# Shaping a minibinder against a bacterial dehydratase

We start with a 74-residue minibinder that lays a loop and two helices against a putative bacterial pterin-4-alpha-carbinolamine dehydratase.

Here is the target: MVNYETQVCTACRADAPRATQTQIEDFLHEYPNWELLESEGIPQLVRGYTFKNYAEALKFTNLVADLSEREGHHPAILLEWGKVRVSWWTHKIRGLHENDFIMSAKTDQLYNP

And here is the starting design: GEEEEDEEDGGFRPVLPFNDENEESPAELRAAIARFLRFLARLARLARSNPESRRIFRRYANVFLRWLRRRAAQ

The binder's loop, from F12 to F18, follows the target strand around L36 to S39 and reaches the target helix at Q21. Binder helix 1 runs along that helix toward target P32, while helix 2 meets target N33, E35 and L36.

Every structure and every effect on binding here comes from computation rather than experiment. Each candidate is made from, and compared with, the best design so far, the incumbent.

## 1. R13W

In the binder's loop, R13 makes a backbone-to-backbone hydrogen bond with target E38. Per the model, R13W probably lowers affinity. That bond survives, binder V15 gains one to target L36, and binder F39 leaves target E25. These mixed changes offer no clear explanation.

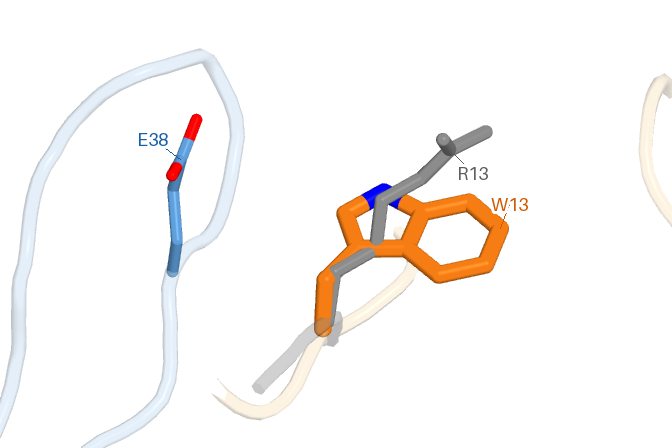
R13W beside target E38, with the old side chain gray, the new one orange and target residues blue. Throughout, dashed lines are the polar contacts of just the one model drawn; the discussion ignores those that don't recur across predictions.

## 2. F36Y

F36, on binder helix 1, only grazes target Q21 and E25. The predicted effect of F36Y on binding is strongly negative. The tyrosine's backbone hydrogen-bonds to target E25, which doesn't explain the loss.

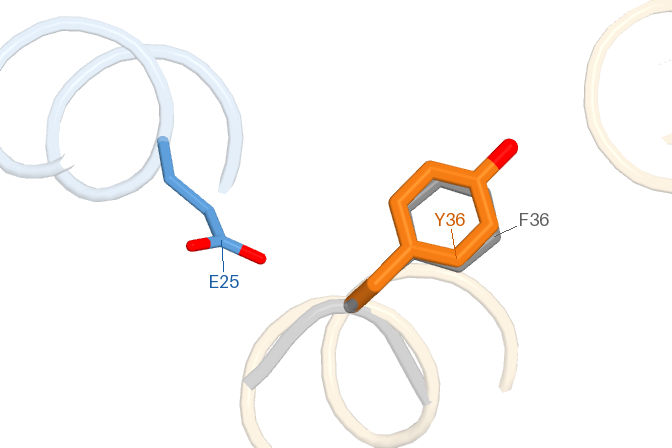
F36Y near target E25, with the old binder laid onto the new pose.

## 3. F18Q

Back in the binder's loop, F18 rests against target Q21. The modelled interaction of the F18Q variant loses much strength against the incumbent. No reliable pose emerges, so we can only suspect that the ring helps seat the loop.

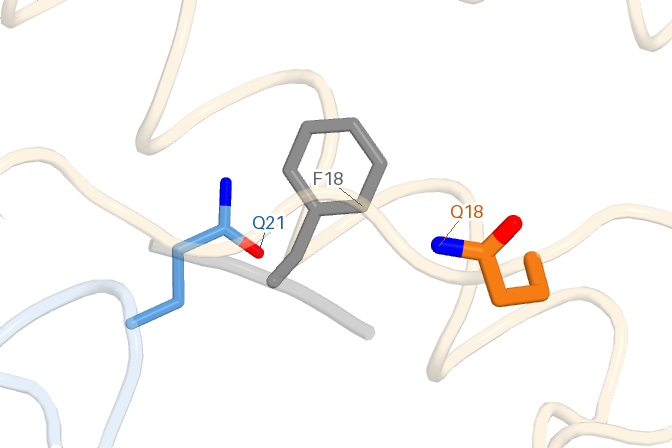
F18Q near target Q21, overlaid on the earlier design's pose.

## 4. Y60H

Y60, on binder helix 2, leans on target L36 and hydrogen-bonds to its backbone. The Y60H variant is predicted to bind far less strongly. Histidine bonds to target E35 instead, and binder P17 and F18 lose packing. The shorter side chain probably cannot reach the backbone that tyrosine holds.

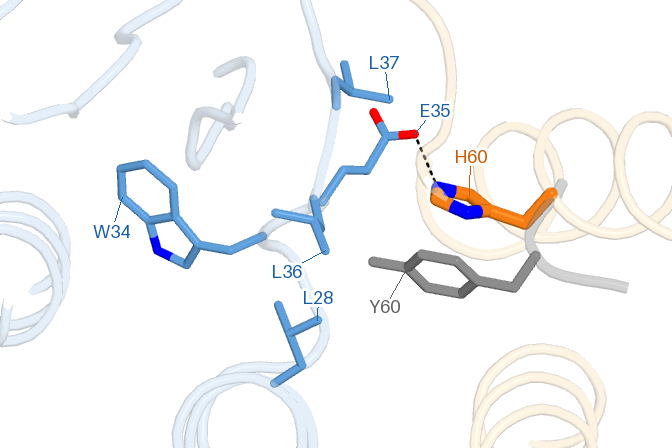
Y60H among target L28, W34, E35, L36 and L37.

## 5. Y60W

Now the same tyrosine, with its hold on target L36, becomes tryptophan. Following Y60W, the modelled complex is less stable. The larger ring covers target L28, E35 and L36 but lacks the backbone bond. Packing seems to compensate only partly.

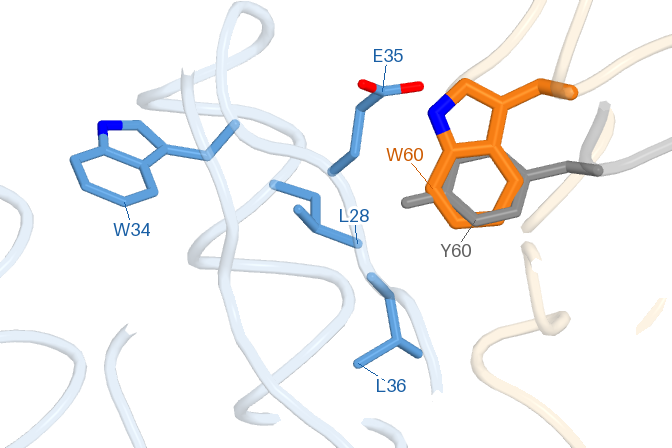
Y60W among target L28, W34, E35 and L36.

## 6. F12Y

In the binder's loop, F12 lies across the target's strands at L37, S39, V46 and R85. With F12Y, the binder is expected to bind more tightly. Tyrosine keeps that packing and adds hydrogen bonds to target Q44 and S87, so its hydroxyl likely suits the polar edge of this patch. We carry F12Y forward.

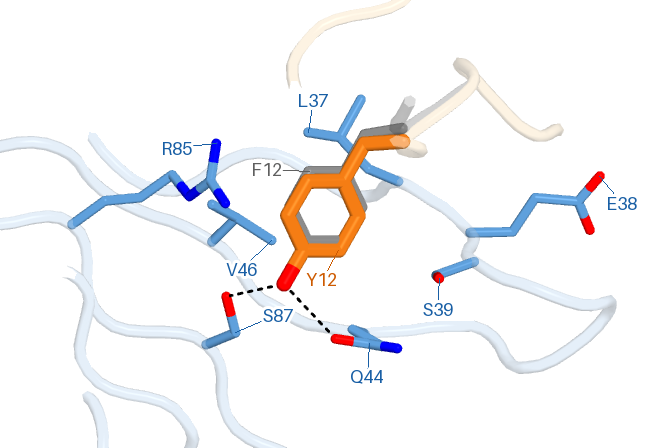
F12Y with target L37, S39, Q44, V46, R85 and S87.

## 7. G10L

Nearby, binder G10 just brushes target R85. Per the model, G10L probably leaves affinity about where it is. Leucine does settle against that arginine, but the contact apparently adds little, and we keep glycine.

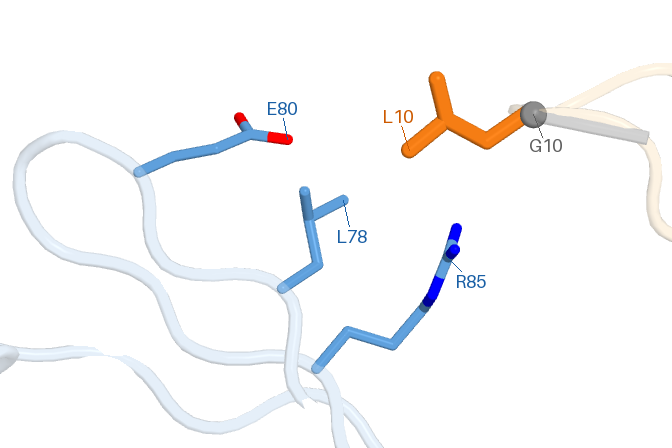
G10L near target L78, E80 and R85.

## 8. R35F

R35, on binder helix 1, sits against target Q21. The computed effect of R35F on binding is strongly negative. The variant cannot be placed with confidence. A flexible, positive side chain plausibly suits this polar, acidic target helix better than a nonpolar ring does.

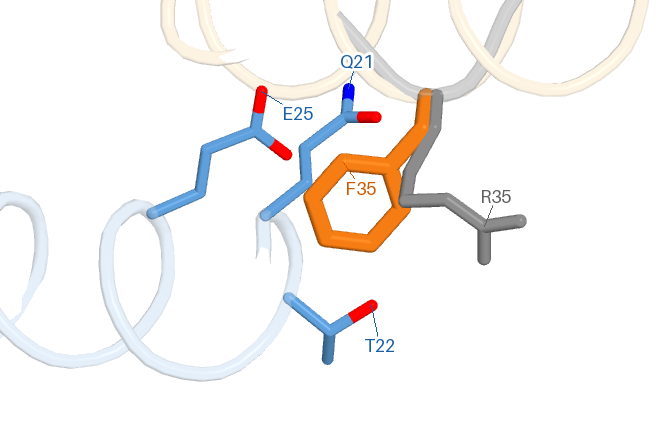
R35F near target Q21, T22 and E25, overlaid on the earlier design's pose.

## 9. A32H

One turn away, binder A32 hydrogen-bonds to target Q21 through its backbone. The modelled interaction of the A32H variant gains strength over the incumbent. Histidine packs against target Q21 and E25 and hydrogen-bonds to both, while binder N19 and E24 pick up bonds to target Q21. A few other contacts go, but the polar ring probably bridges a gap that alanine cannot. A32H joins F12Y.

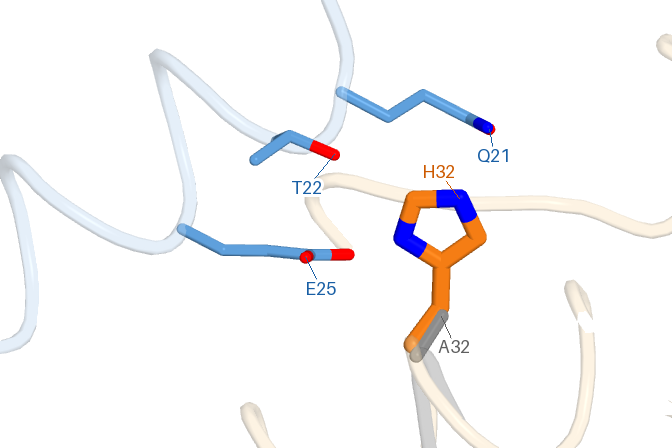
A32H with target Q21, T22 and E25, the old binder laid onto the new pose.

## 10. G10L

Binder G10 still skims target R85, and we meet the leucine mutation again, now alongside A32H. This G10L variant is predicted to bind far less strongly. Leucine finds no lasting contact, binder Y12 loses target V46 and S87, and binder V15 loses target L37. The loop seems to be unsettled, a reminder that a mutation's effect can depend on its background.

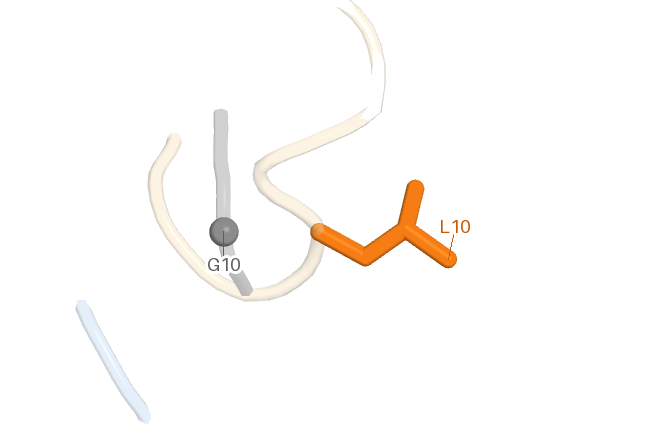
G10L with the old binder laid onto the new pose and no target residue close enough to draw.

## 11. L43Y

L43, on binder helix 1, lightly touches target P32. Following L43Y, the modelled complex is much less stable. Tyrosine presses on the proline, but binder F39 loses target H29 and P32. The bulkier residue may displace its neighbour.

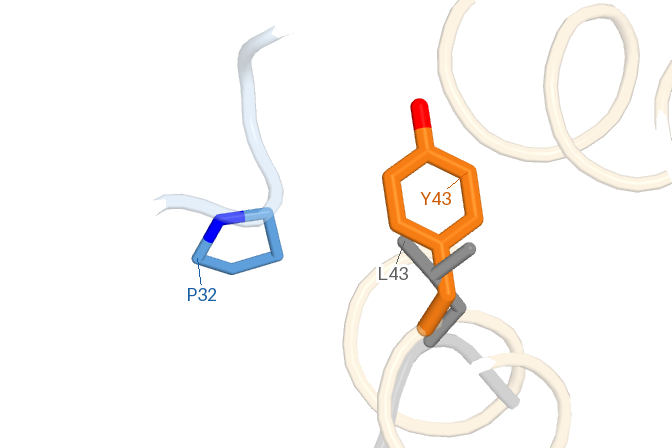
L43Y beside target P32.

## 12. Y12K

Binder Y12 covers target L37, S39, V46 and R85 and hydrogen-bonds to S87. With Y12K, the binder is expected to bind about as tightly. Lysine lies against target L37 and Q44 and bonds to Q44 and S87. Perhaps a nonpolar body with a polar tip matters more here than a ring. Tyrosine stays.

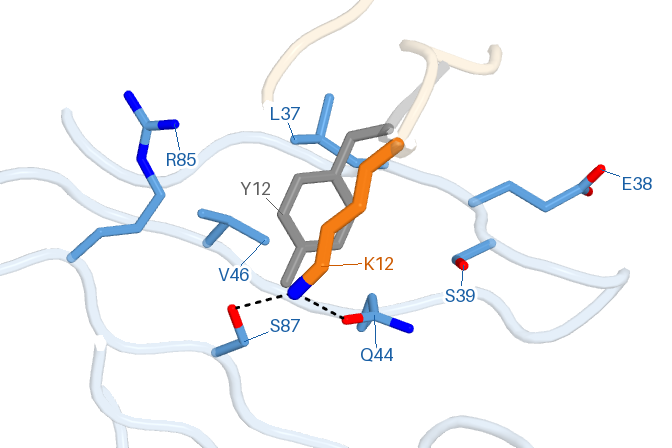
Y12K with target L37, S39, Q44, V46, R85 and S87.

## 13. R38K

R38, on binder helix 1, scarcely reaches target H29. Per the model, R38K probably does little to affinity. Lysine keeps both the charge and the marginal contact, which may be why. The incumbent stands.

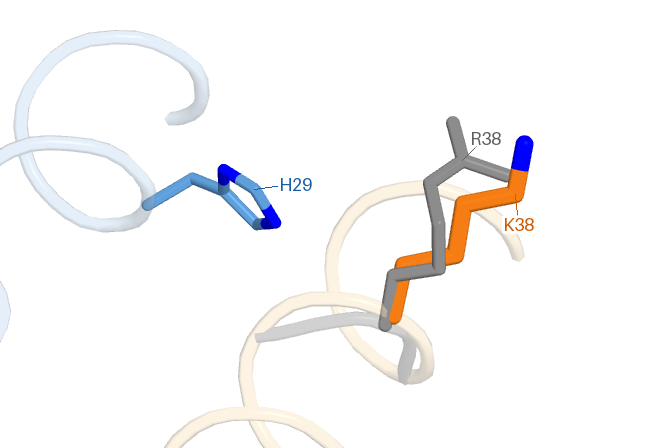
R38K near target H29.

## 14. L43F

We return to binder L43, at the fringe of target P32. The predicted effect of L43F on binding is strongly negative. Phenylalanine meets the proline, but binder F39 and L46 lose it, and binder I56 loses target N33. Both aromatic mutations cost their neighbours contacts, which suggests the ring itself is the trouble.

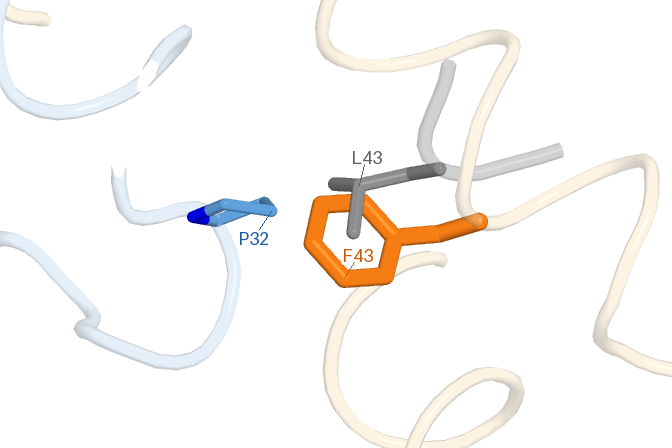
L43F beside target P32.

## 15. V15I

In the binder's loop, V15 pairs its backbone with that of target L36 and nestles against L36, L37 and E38. The modelled interaction of the V15I variant gains strength over the incumbent. Isoleucine preserves all this and also reaches target P43, so its extra carbon probably fills spare room. We carry V15I forward too.

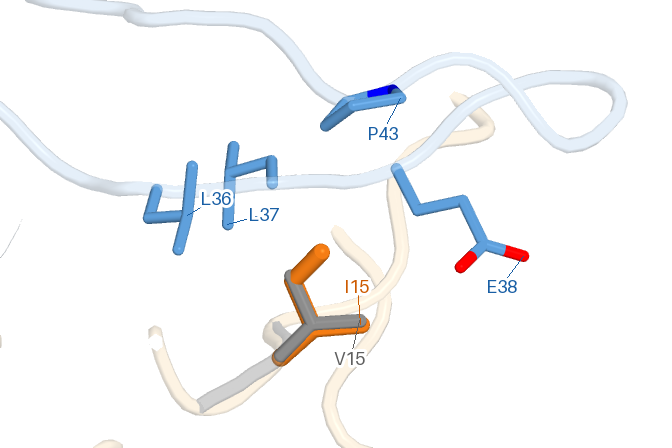
V15I with target L36, L37, E38 and P43.

## 16. A47G

A47, on binder helix 1, has no persistent contact with the target. The A47G variant is predicted to bind about as strongly. Glycine makes no steady contact either, as we might expect outside the interface. Alanine stays.

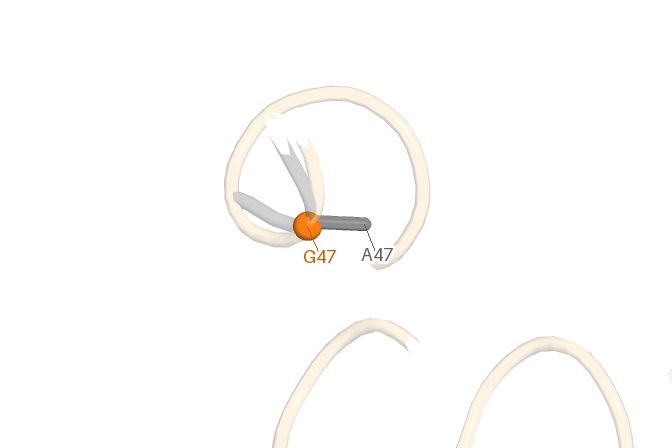
A47G, with no target residue close enough to draw.

## 17. Y60E

Binder Y60 now rests on target E35, still bonded to the backbone of target L36. Following Y60E, the modelled complex is far less stable. There is no dependable pose, but glutamate removes the ring and would probably put a negative charge beside that of target E35.

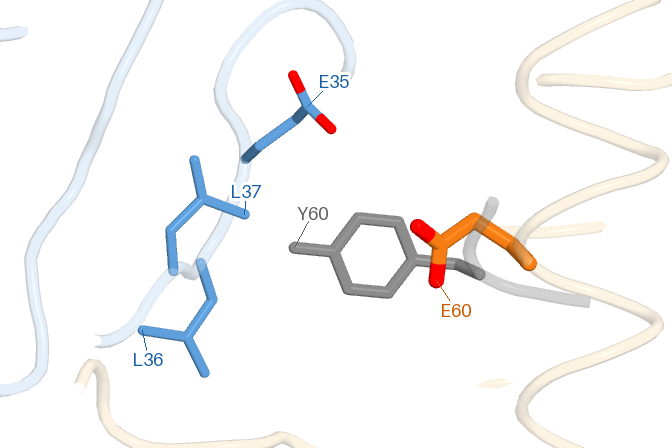
Y60E near target E35, L36 and L37, overlaid on the earlier design's pose.

## 18. P17H

In the binder's loop, P17 tucks against target I24, E25 and L36. With P17H, the binder is expected to bind much less tightly. The model settles on no trustworthy arrangement. Compact, rigid proline may both shape the loop and fit between the target's helix and strand.

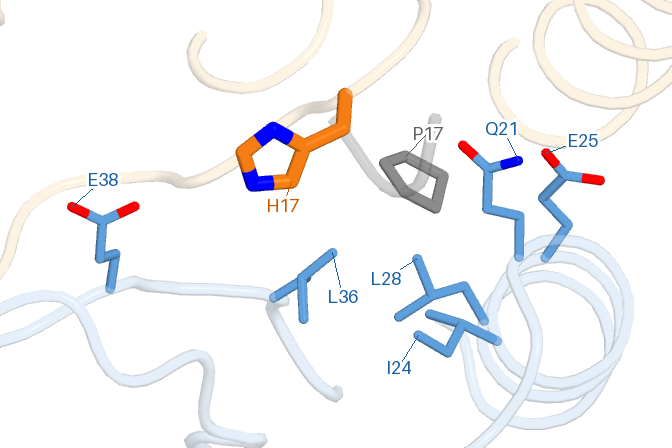
P17H near target Q21, I24, E25 and L36, overlaid on the earlier design's pose.

## 19. H32A

Binder H32 contacts target Q21 and E25, with a hydrogen bond to the latter. Per the model, H32A probably lowers affinity sharply. Alanine offers only a backbone bond to target Q21, and binder N19 and E24 lose their bonds to that residue. This reversal supports the idea that histidine organizes a small polar network.

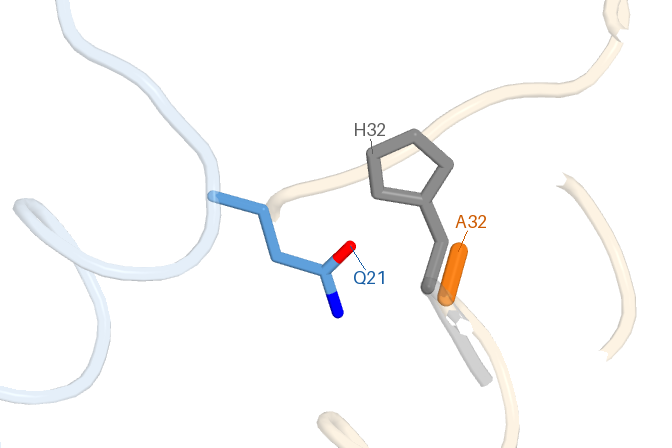
H32A near target Q21, with the old binder laid onto the new pose.

## What this target wants

The best design is F12Y/V15I/A32H, predicted to bind far better than the start, with a confidently modelled interface.

Here is its sequence: GEEEEDEEDGGYRPILPFNDENEESPAELRAHIARFLRFLARLARLARSNPESRRIFRRYANVFLRWLRRRAAQ

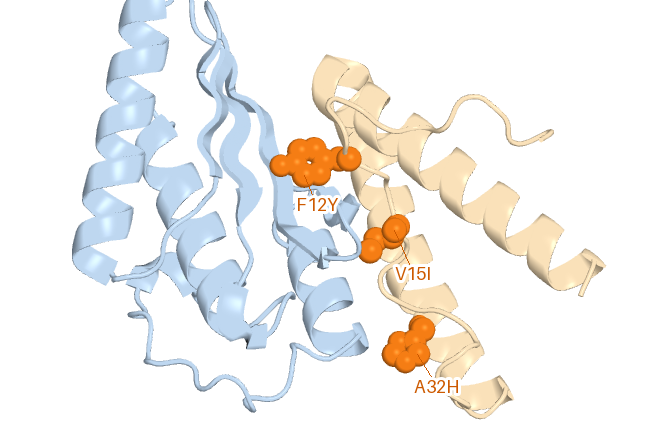
The whole final complex, with the target pale blue, the binder pale orange and the F12Y/V15I/A32H side chains as orange spheres.

Along the target's strands, the predictions favor a binder loop whose positions 13 and 15 pair with the backbone of target E38 and L36. They favor isoleucine at binder position 15, proline at 17 and phenylalanine at 18. Position 12 does best with a side chain that both packs and hydrogen-bonds to target S87: tyrosine, or about equally lysine.

Against the target's helix, they favor histidine at binder position 32 and arginine at 35, which ends up salt-bridged to target E25 and D26. Leucine at 43 lets binder F39 and L46 share target P32. On binder helix 2, tyrosine at 60 holds the backbone of target L36 and outperforms every replacement tried. Binder R55 and R59 form salt bridges with target E35, though no candidate tests them.

The predictions argue against aromatic rings at binder positions 35 and 43, tryptophan at 13, tyrosine at 36 and, once H32 is present, leucine at 10. They favor new contacts that extend the existing fit, and give little reward for contacts won by crowding a neighbour.